Researcher: The target is a coenzyme Q-binding protein COQ10 START domain-containing protein from Sulfolobaceae, with this sequence: MARFQVDYELKCDRNEVLNKLKDIRSIPTYWKGTRELQVISDDGKVAYAKVRFAFPASGKVRITRLDDGIRMDYLEGPFTGYQETLVGTEKIVSTWDVKFNWMFKMMEKKNVEHFKEGTKHALMRLQGIEVQP
The binder is an 81-residue minibinder, and it starts as: DEEDENESPAEKDDRIFSTMEALTAALEKALKEGNAGAFLTTLEIYREVGRKYFGEDFAERYYDFFYSLYLFAKAAGLMKN

Predicted complex (target, then binder):
Amino acid sequence: MARFQVDYELKCDRNEVLNKLKDIRSIPTYWKGTRELQVISDDGKVAYAKVRFAFPASGKVRITRLDDGIRMDYLEGPFTGYQETLVGTEKIVSTWDVKFNWMFKMMEKKNVEHFKEGTKHALMRLQGIEVQP
Amino acid sequence: DEEDENESPAEKDDRIFSTMEALTAALEKALKEGNAGAFLTTLEIYREVGRKYFGEDFAERYYDFFYSLYLFAKAAGLMKN
Repeated sequence: MARFQVDYELKCDRNEVLNKLKDIRSIPTYWKGTRELQVISDDGKVAYAKVRFAFPASGKVRITRLDDGIRMDYLEGPFTGYQETLVGTEKIVSTWDVKFNWMFKMMEKKNVEHFKEGTKHALMRLQGIEVQP
Repeated sequence: DEEDENESPAEKDDRIFSTMEALTAALEKALKEGNAGAFLTTLEIYREVGRKYFGEDFAERYYDFFYSLYLFAKAAGLMKN
């Protein structure tokens, strides 16, 4: 089990950020670790989707729209568990609690650092902030 | 057989992604079995296919990732020479 948080300062309108987060089909445009998201069902609050990661692997996710963010439950794939992204008044916080499959578990510390970096970049792109290599 | 003109762009994208998924699974299997030869051979194929369809940055990043994983497993005594 790997649990960590990433936060980033809120630099634009909170409602714009929330609207973009809840527009779940837009996730691959800023969350580059998610290559594709194929929505299977979406009732306005809970969506189920197939995901293709930037790493060539597939998974299944359940996305729940919250008043102040979204929660993604990773049901199948190279890791399982959840991430939850909440938009406060001064910062956006993404909390991760995931279990890597055994291949990725062998390098768990490095994977966590990669996830932290990718999450920070996603929170920047979410707000229209340019991310450079 | 690098391009199939009877294949739609979407079908081609699906086939390429599925190929990379299969290569990833083969790398995992070779690692689980401690089969260094199969792992390294498959990794070279992974790099070449990844370079062709996803670009040099993709190929280098994931080659380095899998090679580091191999070195870690080898240092831990999990790989056969």
Where does it sit?

Modeller: On a site with two characters. One side is strand and loop: R35, E36 and R52, then the stretch from A54 to S58. The other is W102 and the helix after it, with M103, F104, M106, M107, K110 and N111. Binder helix 1 runs from D14, which pairs with target R52, through F17 and E21 to E28, L31 and K32 near W102. Helix 3 lays F65, F66, L69 and F72 against the target's helix. Nothing here is measured: the structures are computed, and every effect on binding is read from how a structure prediction model scores the interface.

Researcher: Start with E28, on helix 1, which lies against target W102 and M103. Were the binder to carry E28K, how would it fare against the target relative to the running best?

Modeller: Likely worse, by prediction. K28 still meets W102 but loses M103. The charge reversal may be unwelcome here, but the whole pose shifts too, so the cause is unclear. E28 stays.

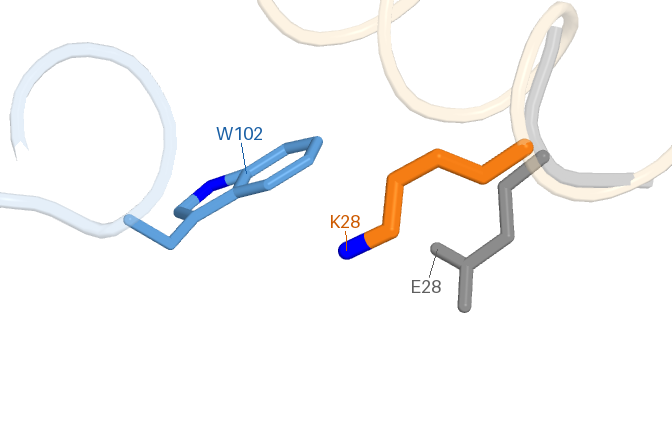
E28K beside target W102, with the old side chain gray, the new one orange and the target blue. Each close-up shows one of several predicted models, with close polar atoms joined by dashes; the text follows the consensus of the predictions, so the two can differ.

Researcher: One stretch earlier on helix 1, E21 hydrogen-bonds to S58, through both its side chain and its backbone. Is this binder improved by E21Q?

Modeller: It appears not; predicted binding worsens. Q21 makes only faint contact with P56, A57 and S58, and the hydrogen bonds are gone. Glutamine is about the same size but has no charge, so the acid itself probably matters.

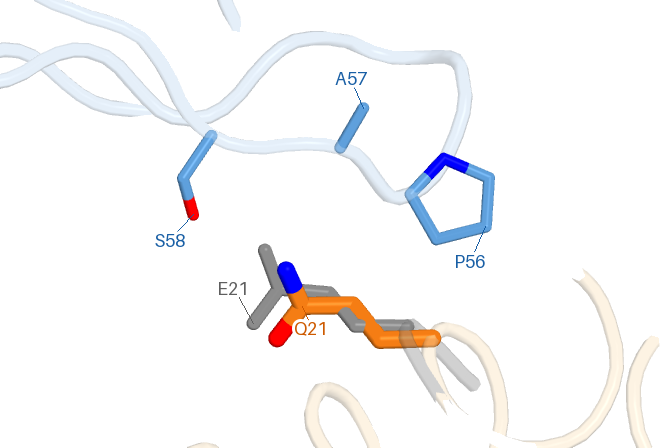
E21Q near target P56, A57 and S58.

Researcher: Now two substitutions together, E21L and K32R. E21 has those S58 hydrogen bonds, and K32 rests on W102. Would this mutant bind better or worse than the running best?

Modeller: Far worse, according to the model, which can't settle on a way to dock it. That leaves no new contacts to read. Leucine can't replace the hydrogen bonds of E21, which may contribute, but the pair doesn't show how much K32R matters.

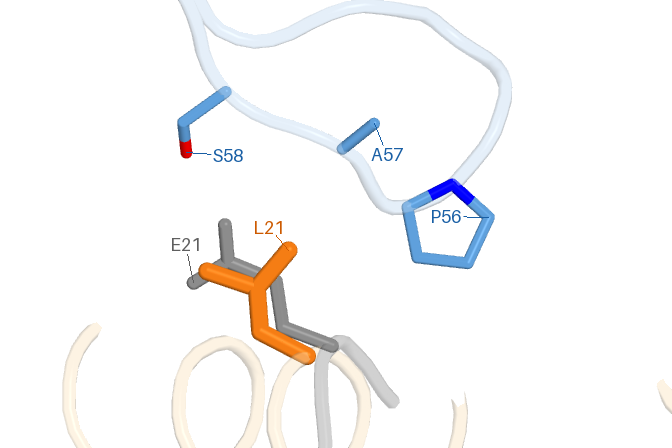
E21L near target P56, A57 and S58.

Researcher: Another pair: E21R with E28M. The old residues are the S58 partner and the glutamate against W102 and M103. Were the binder to carry both, how would it fare?

Modeller: Likely much worse than the running best, as predicted, and again without a trustworthy docked arrangement. R21 would put a positive charge in a region that already has target R52, a plausible problem. Still, the two changes can't be separated.

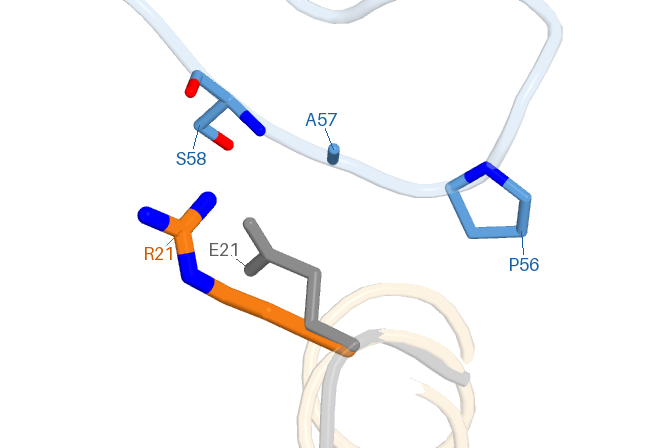
E21R near target P56, A57 and S58.

Researcher: F17, on helix 1, covers target R35, R52, P56 and A57. Is this binder improved by F17Q?

Modeller: It appears not; the predicted loss is large, and the binding mode is no longer defined. Glutamine is polar and lacks the aromatic ring, so it is probably a poor cover for this patch.

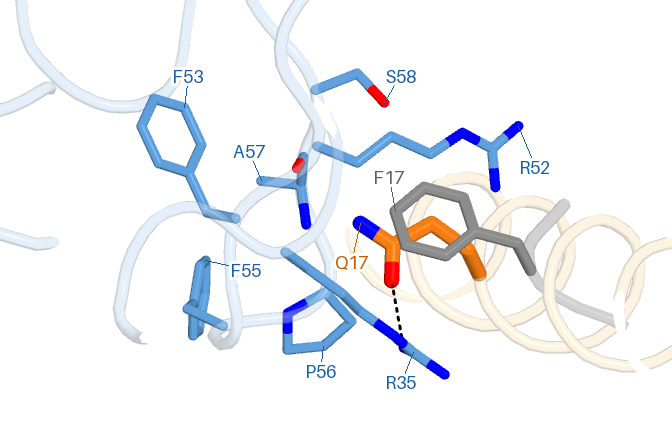
F17Q near target R35, R52, F53, F55, P56, A57 and S58.

Researcher: Over on helix 3, F66 sits against F55 and M103. Would the F66K mutant bind better or worse than the running best?

Modeller: Much worse, the model expects, with no dependable placement on the target. A charged lysine in place of a phenylalanine, between two nonpolar target residues, likely costs the contact that F66 supplies.

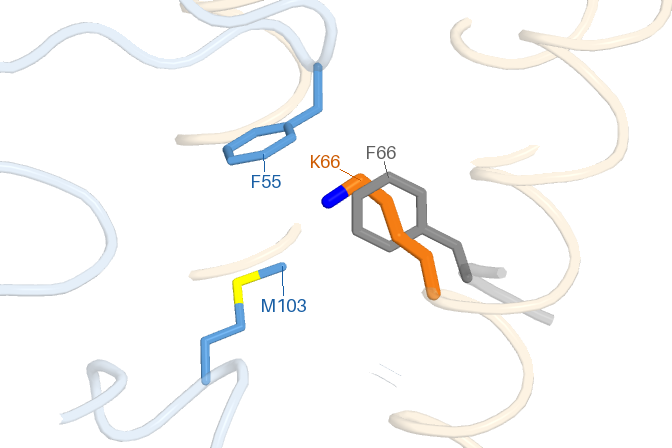
F66K near target F55 and M103.

Researcher: Back to F17 and its contacts with R35, R52, P56 and A57. Were the binder to carry F17V, how would it fare against the target relative to the running best?

Modeller: Likely far worse, by prediction, and the docking is again unresolved. Valine is nonpolar but small and not aromatic, so greasiness alone doesn't seem to be enough at 17.

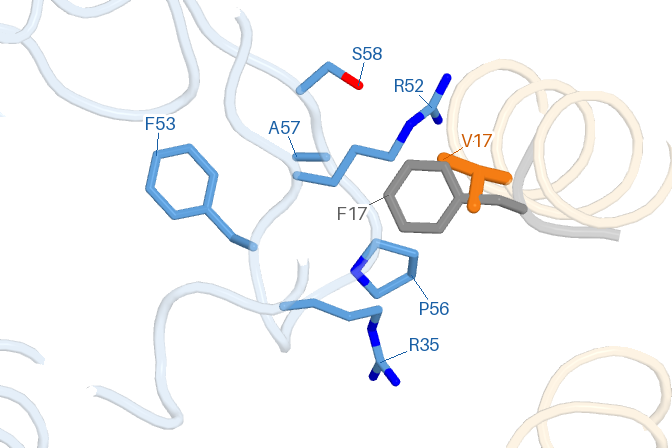
F17V near target R35, R52, F53, P56, A57 and S58.

Researcher: Same position, different residue, plus a partner: F17W with F65Y. F65, on helix 3, touches F104 and M107. Is this binder improved by the two together?

Modeller: It appears so, in the predictions, and both are carried forward. W17 covers R35, R52, A54 and P56. Y65 keeps F104 and M107, reaches K110 and hydrogen-bonds to N111. E21 also gains a salt bridge with R52. A larger ring and an added hydroxyl may both help, but this mutant can't divide the credit.

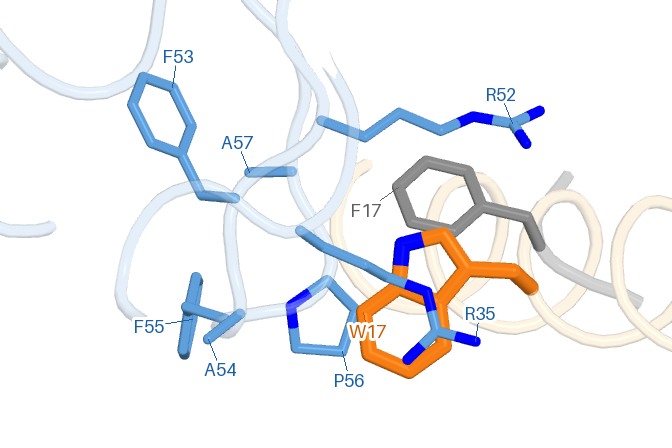
F17W near target R35, R52, F53, A54, F55, P56 and A57.

Researcher: With W17 now in place over R35, R52, A54 and P56, would the W17Q mutant bind better or worse than the running best?

Modeller: Worse, as modelled. Q17 does hydrogen-bond to R35 and still touches R52 and P56, but the neighbouring S18 and E21 lose their links to R52. One new polar contact probably doesn't repay the lost aromatic surface. W17 stays.

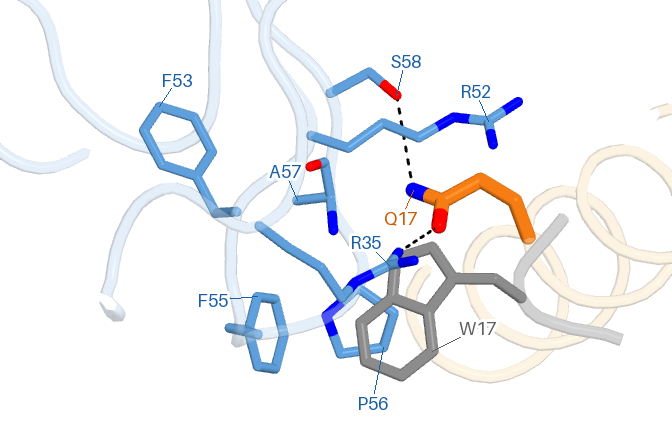
W17Q near target R35, R52, F53, F55, P56, A57 and S58.

Researcher: S68, on helix 3, touches only M107. Were the binder to carry S68E, how would it fare against the target relative to the running best?

Modeller: Likely better, by prediction, so E68 joins the running best. It keeps M107 and forms a salt bridge with K110. Opposite charges offer a simple reason, though contacts around W17 and E21 rearrange as well.

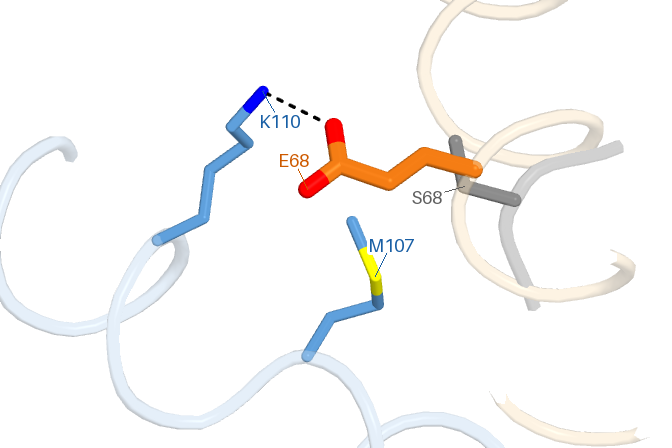
S68E near target M107 and K110.

Researcher: Y65 touches F104 and M107 and hydrogen-bonds to N111. Is this binder improved by Y65L?

Modeller: It appears not; predicted binding drops sharply. L65 touches only F55, giving up F104, M107 and N111. Leucine has neither ring nor hydroxyl, and both may be needed to hold those partners.

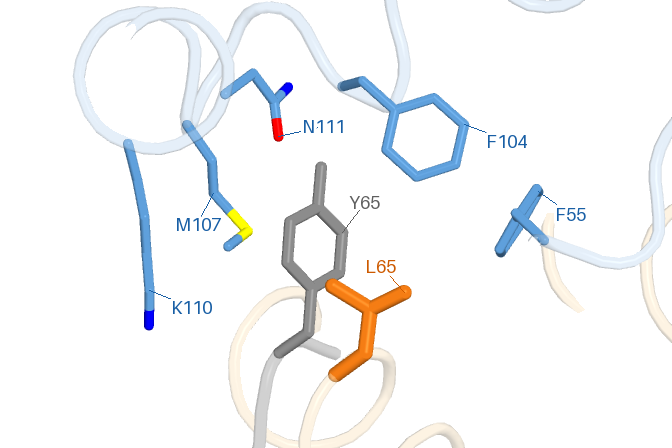
Y65L near target F55, F104, M107, K110 and N111.

Researcher: L31, on helix 1, nestles among W102, M103 and M106. Would the L31E mutant bind better or worse than the running best?

Modeller: Worse, the model predicts. E31 keeps only M103. A negative charge is likely a poor match for such a nonpolar pocket, even though E21 regains its salt bridge with R52 elsewhere.

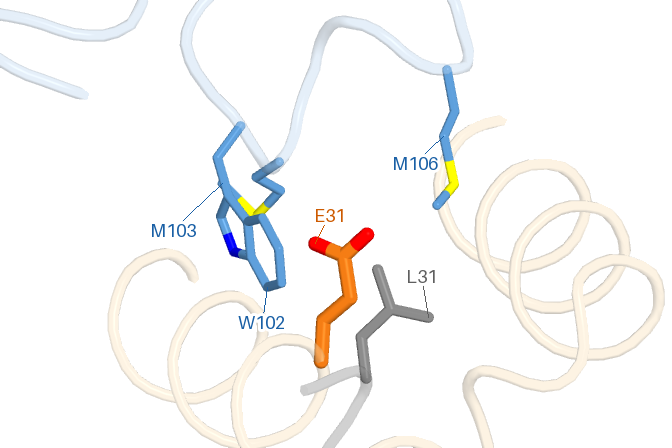
L31E near target W102, M103 and M106.

Researcher: R61, on helix 3, has only a marginal contact with H114. Were the binder to carry R61L, how would it fare against the target relative to the running best?

Modeller: Likely on par, by prediction, so R61 is kept. L61 has no lasting contact with the target. The old side chain did little there, which probably explains why losing it matters so little.

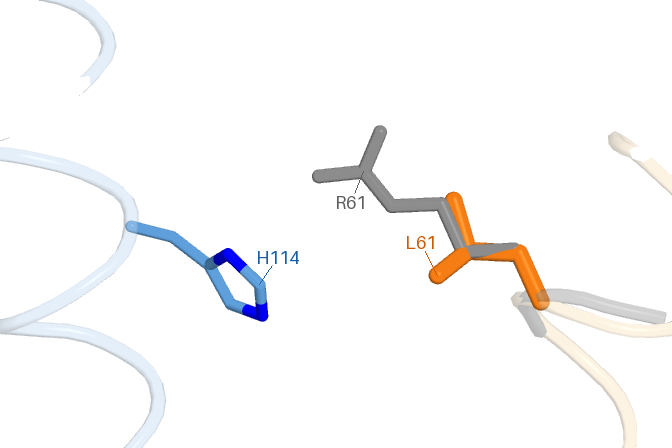
R61L near target H114.

Researcher: Another pair: E28D, where E28 touches W102 and M103, and L78W, where L78 grazes M106 from the loop after helix 3. Is this binder improved?

Modeller: It appears not; the predicted drop is large. D28 keeps M103 but not W102, which W78 now contacts instead. Aspartate is shorter, which may explain its lost reach, but nothing here tells the two substitutions apart.

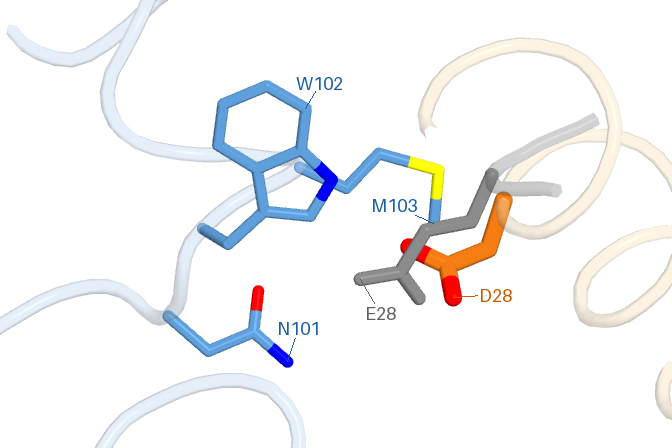
E28D near target N101, W102 and M103.

Researcher: Y62, on helix 3, rests on F55. Would the Y62L mutant bind better or worse than the running best?

Modeller: Better, in the model's estimate, and L62 is carried forward. It touches P56 as well as F55, so a compact nonpolar side chain seems to suit this spot. W17 also gains F55, and D13 pairs with R35, so the benefit may not be purely local.

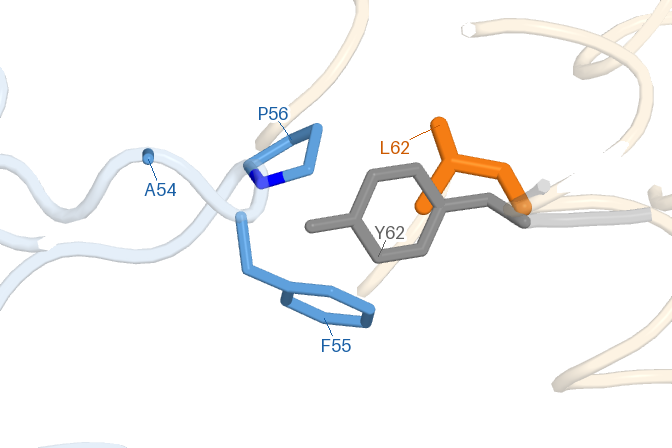
Y62L near target A54, F55 and P56.

Researcher: T24, on helix 1, hydrogen-bonds to the backbone of P56. Were the binder to carry T24V, how would it fare against the target relative to the running best?

Modeller: Likely worse, by prediction. V24 has only weak contacts with F55, P56, M103 and F104. Valine is close to threonine in size but has no hydroxyl, so the missing hydrogen bond is the likeliest reason.

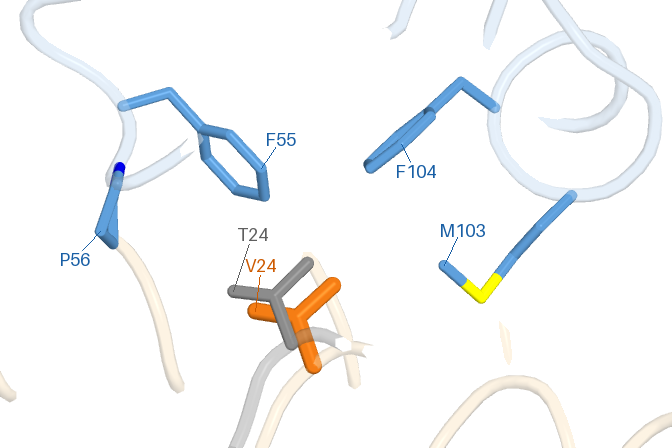
T24V near target F55, P56, M103 and F104.

Researcher: L31 again, among W102, M103 and M106. Is this binder improved by L31M?

Modeller: It appears not; the prediction barely changes. M31 meets the same three residues, as expected when one nonpolar side chain replaces another of similar size. L31 stays.

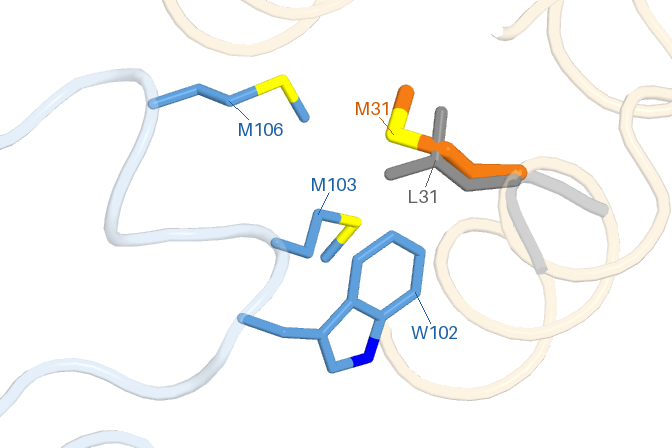
L31M near target W102, M103 and M106.

Researcher: One more pair: D14S with E28M. D14 has a salt bridge with R52, though it lies close to the like-charged E36. E28 hydrogen-bonds to W102 and touches M103. Would this mutant bind better or worse than the running best?

Modeller: Worse, as predicted. S14 keeps a hydrogen bond to R52 but not the salt bridge. M28 touches M103 and F104 but loses the W102 hydrogen bond. Either loss could matter, and the pair doesn't say which dominates.

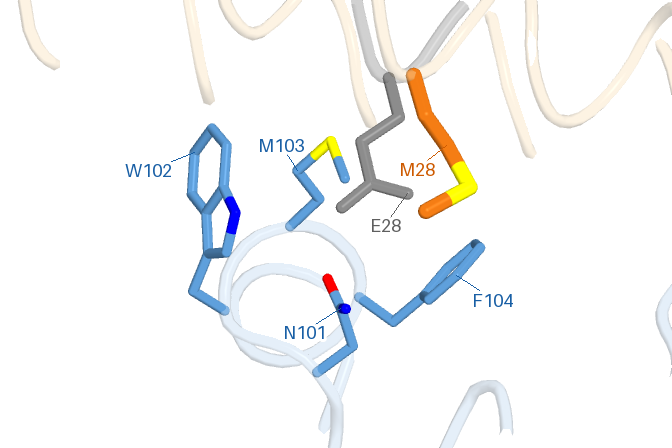
E28M near target N101, W102, M103 and F104.

Researcher: So where does the running best end up?

Modeller: With F17W, Y62L, F65Y and S68E, and predicted to bind far better than the start. The final sequence is: DEEDENESPAEKDDRIWSTMEALTAALEKALKEGNAGAFLTTLEIYREVGRKYFGEDFAERLYDYFYELYLFAKAAGLMKN

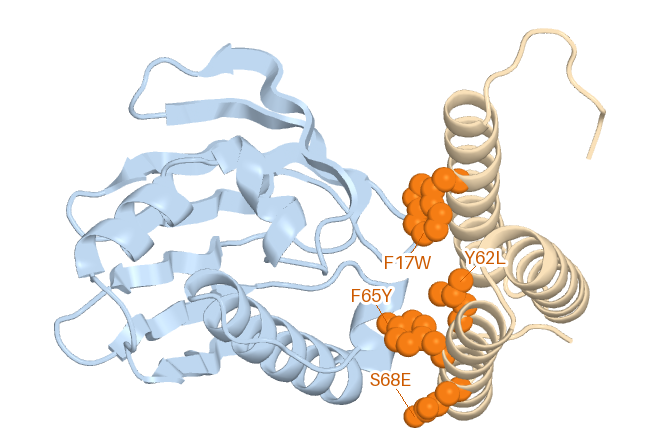
The final complex, with the target pale blue, the binder pale orange and the side chains that differ from the start as orange spheres.

Researcher: What does this target want from a binder?

Modeller: The predictions favor matching each side of the site in kind. Over R35, R52 and the A54 to P56 loop, position 17 wants a large aromatic; glutamine and valine both fare badly. Beside it, position 21 favors glutamate, which can reach R52 and S58, and position 24 favors threonine for its hydrogen bond to P56.

Around W102 and the methionines, position 31 wants a nonpolar side chain, leucine or methionine, and no charge. Position 66 should stay phenylalanine rather than lysine. Leucine suits 62, against F55 and P56. At 65 an aromatic is favored over leucine, and tyrosine can add the N111 hydrogen bond. Glutamate at 68 answers K110.

Some advice is less certain. Glutamate at 28 looks worth keeping: lysine alone is worse, but methionine and aspartate were seen only alongside other changes. The same caution covers D14 and K32. Position 61 seems free to vary, at least to leucine. The main things to avoid are charge in the nonpolar pockets and small or polar replacements at 17.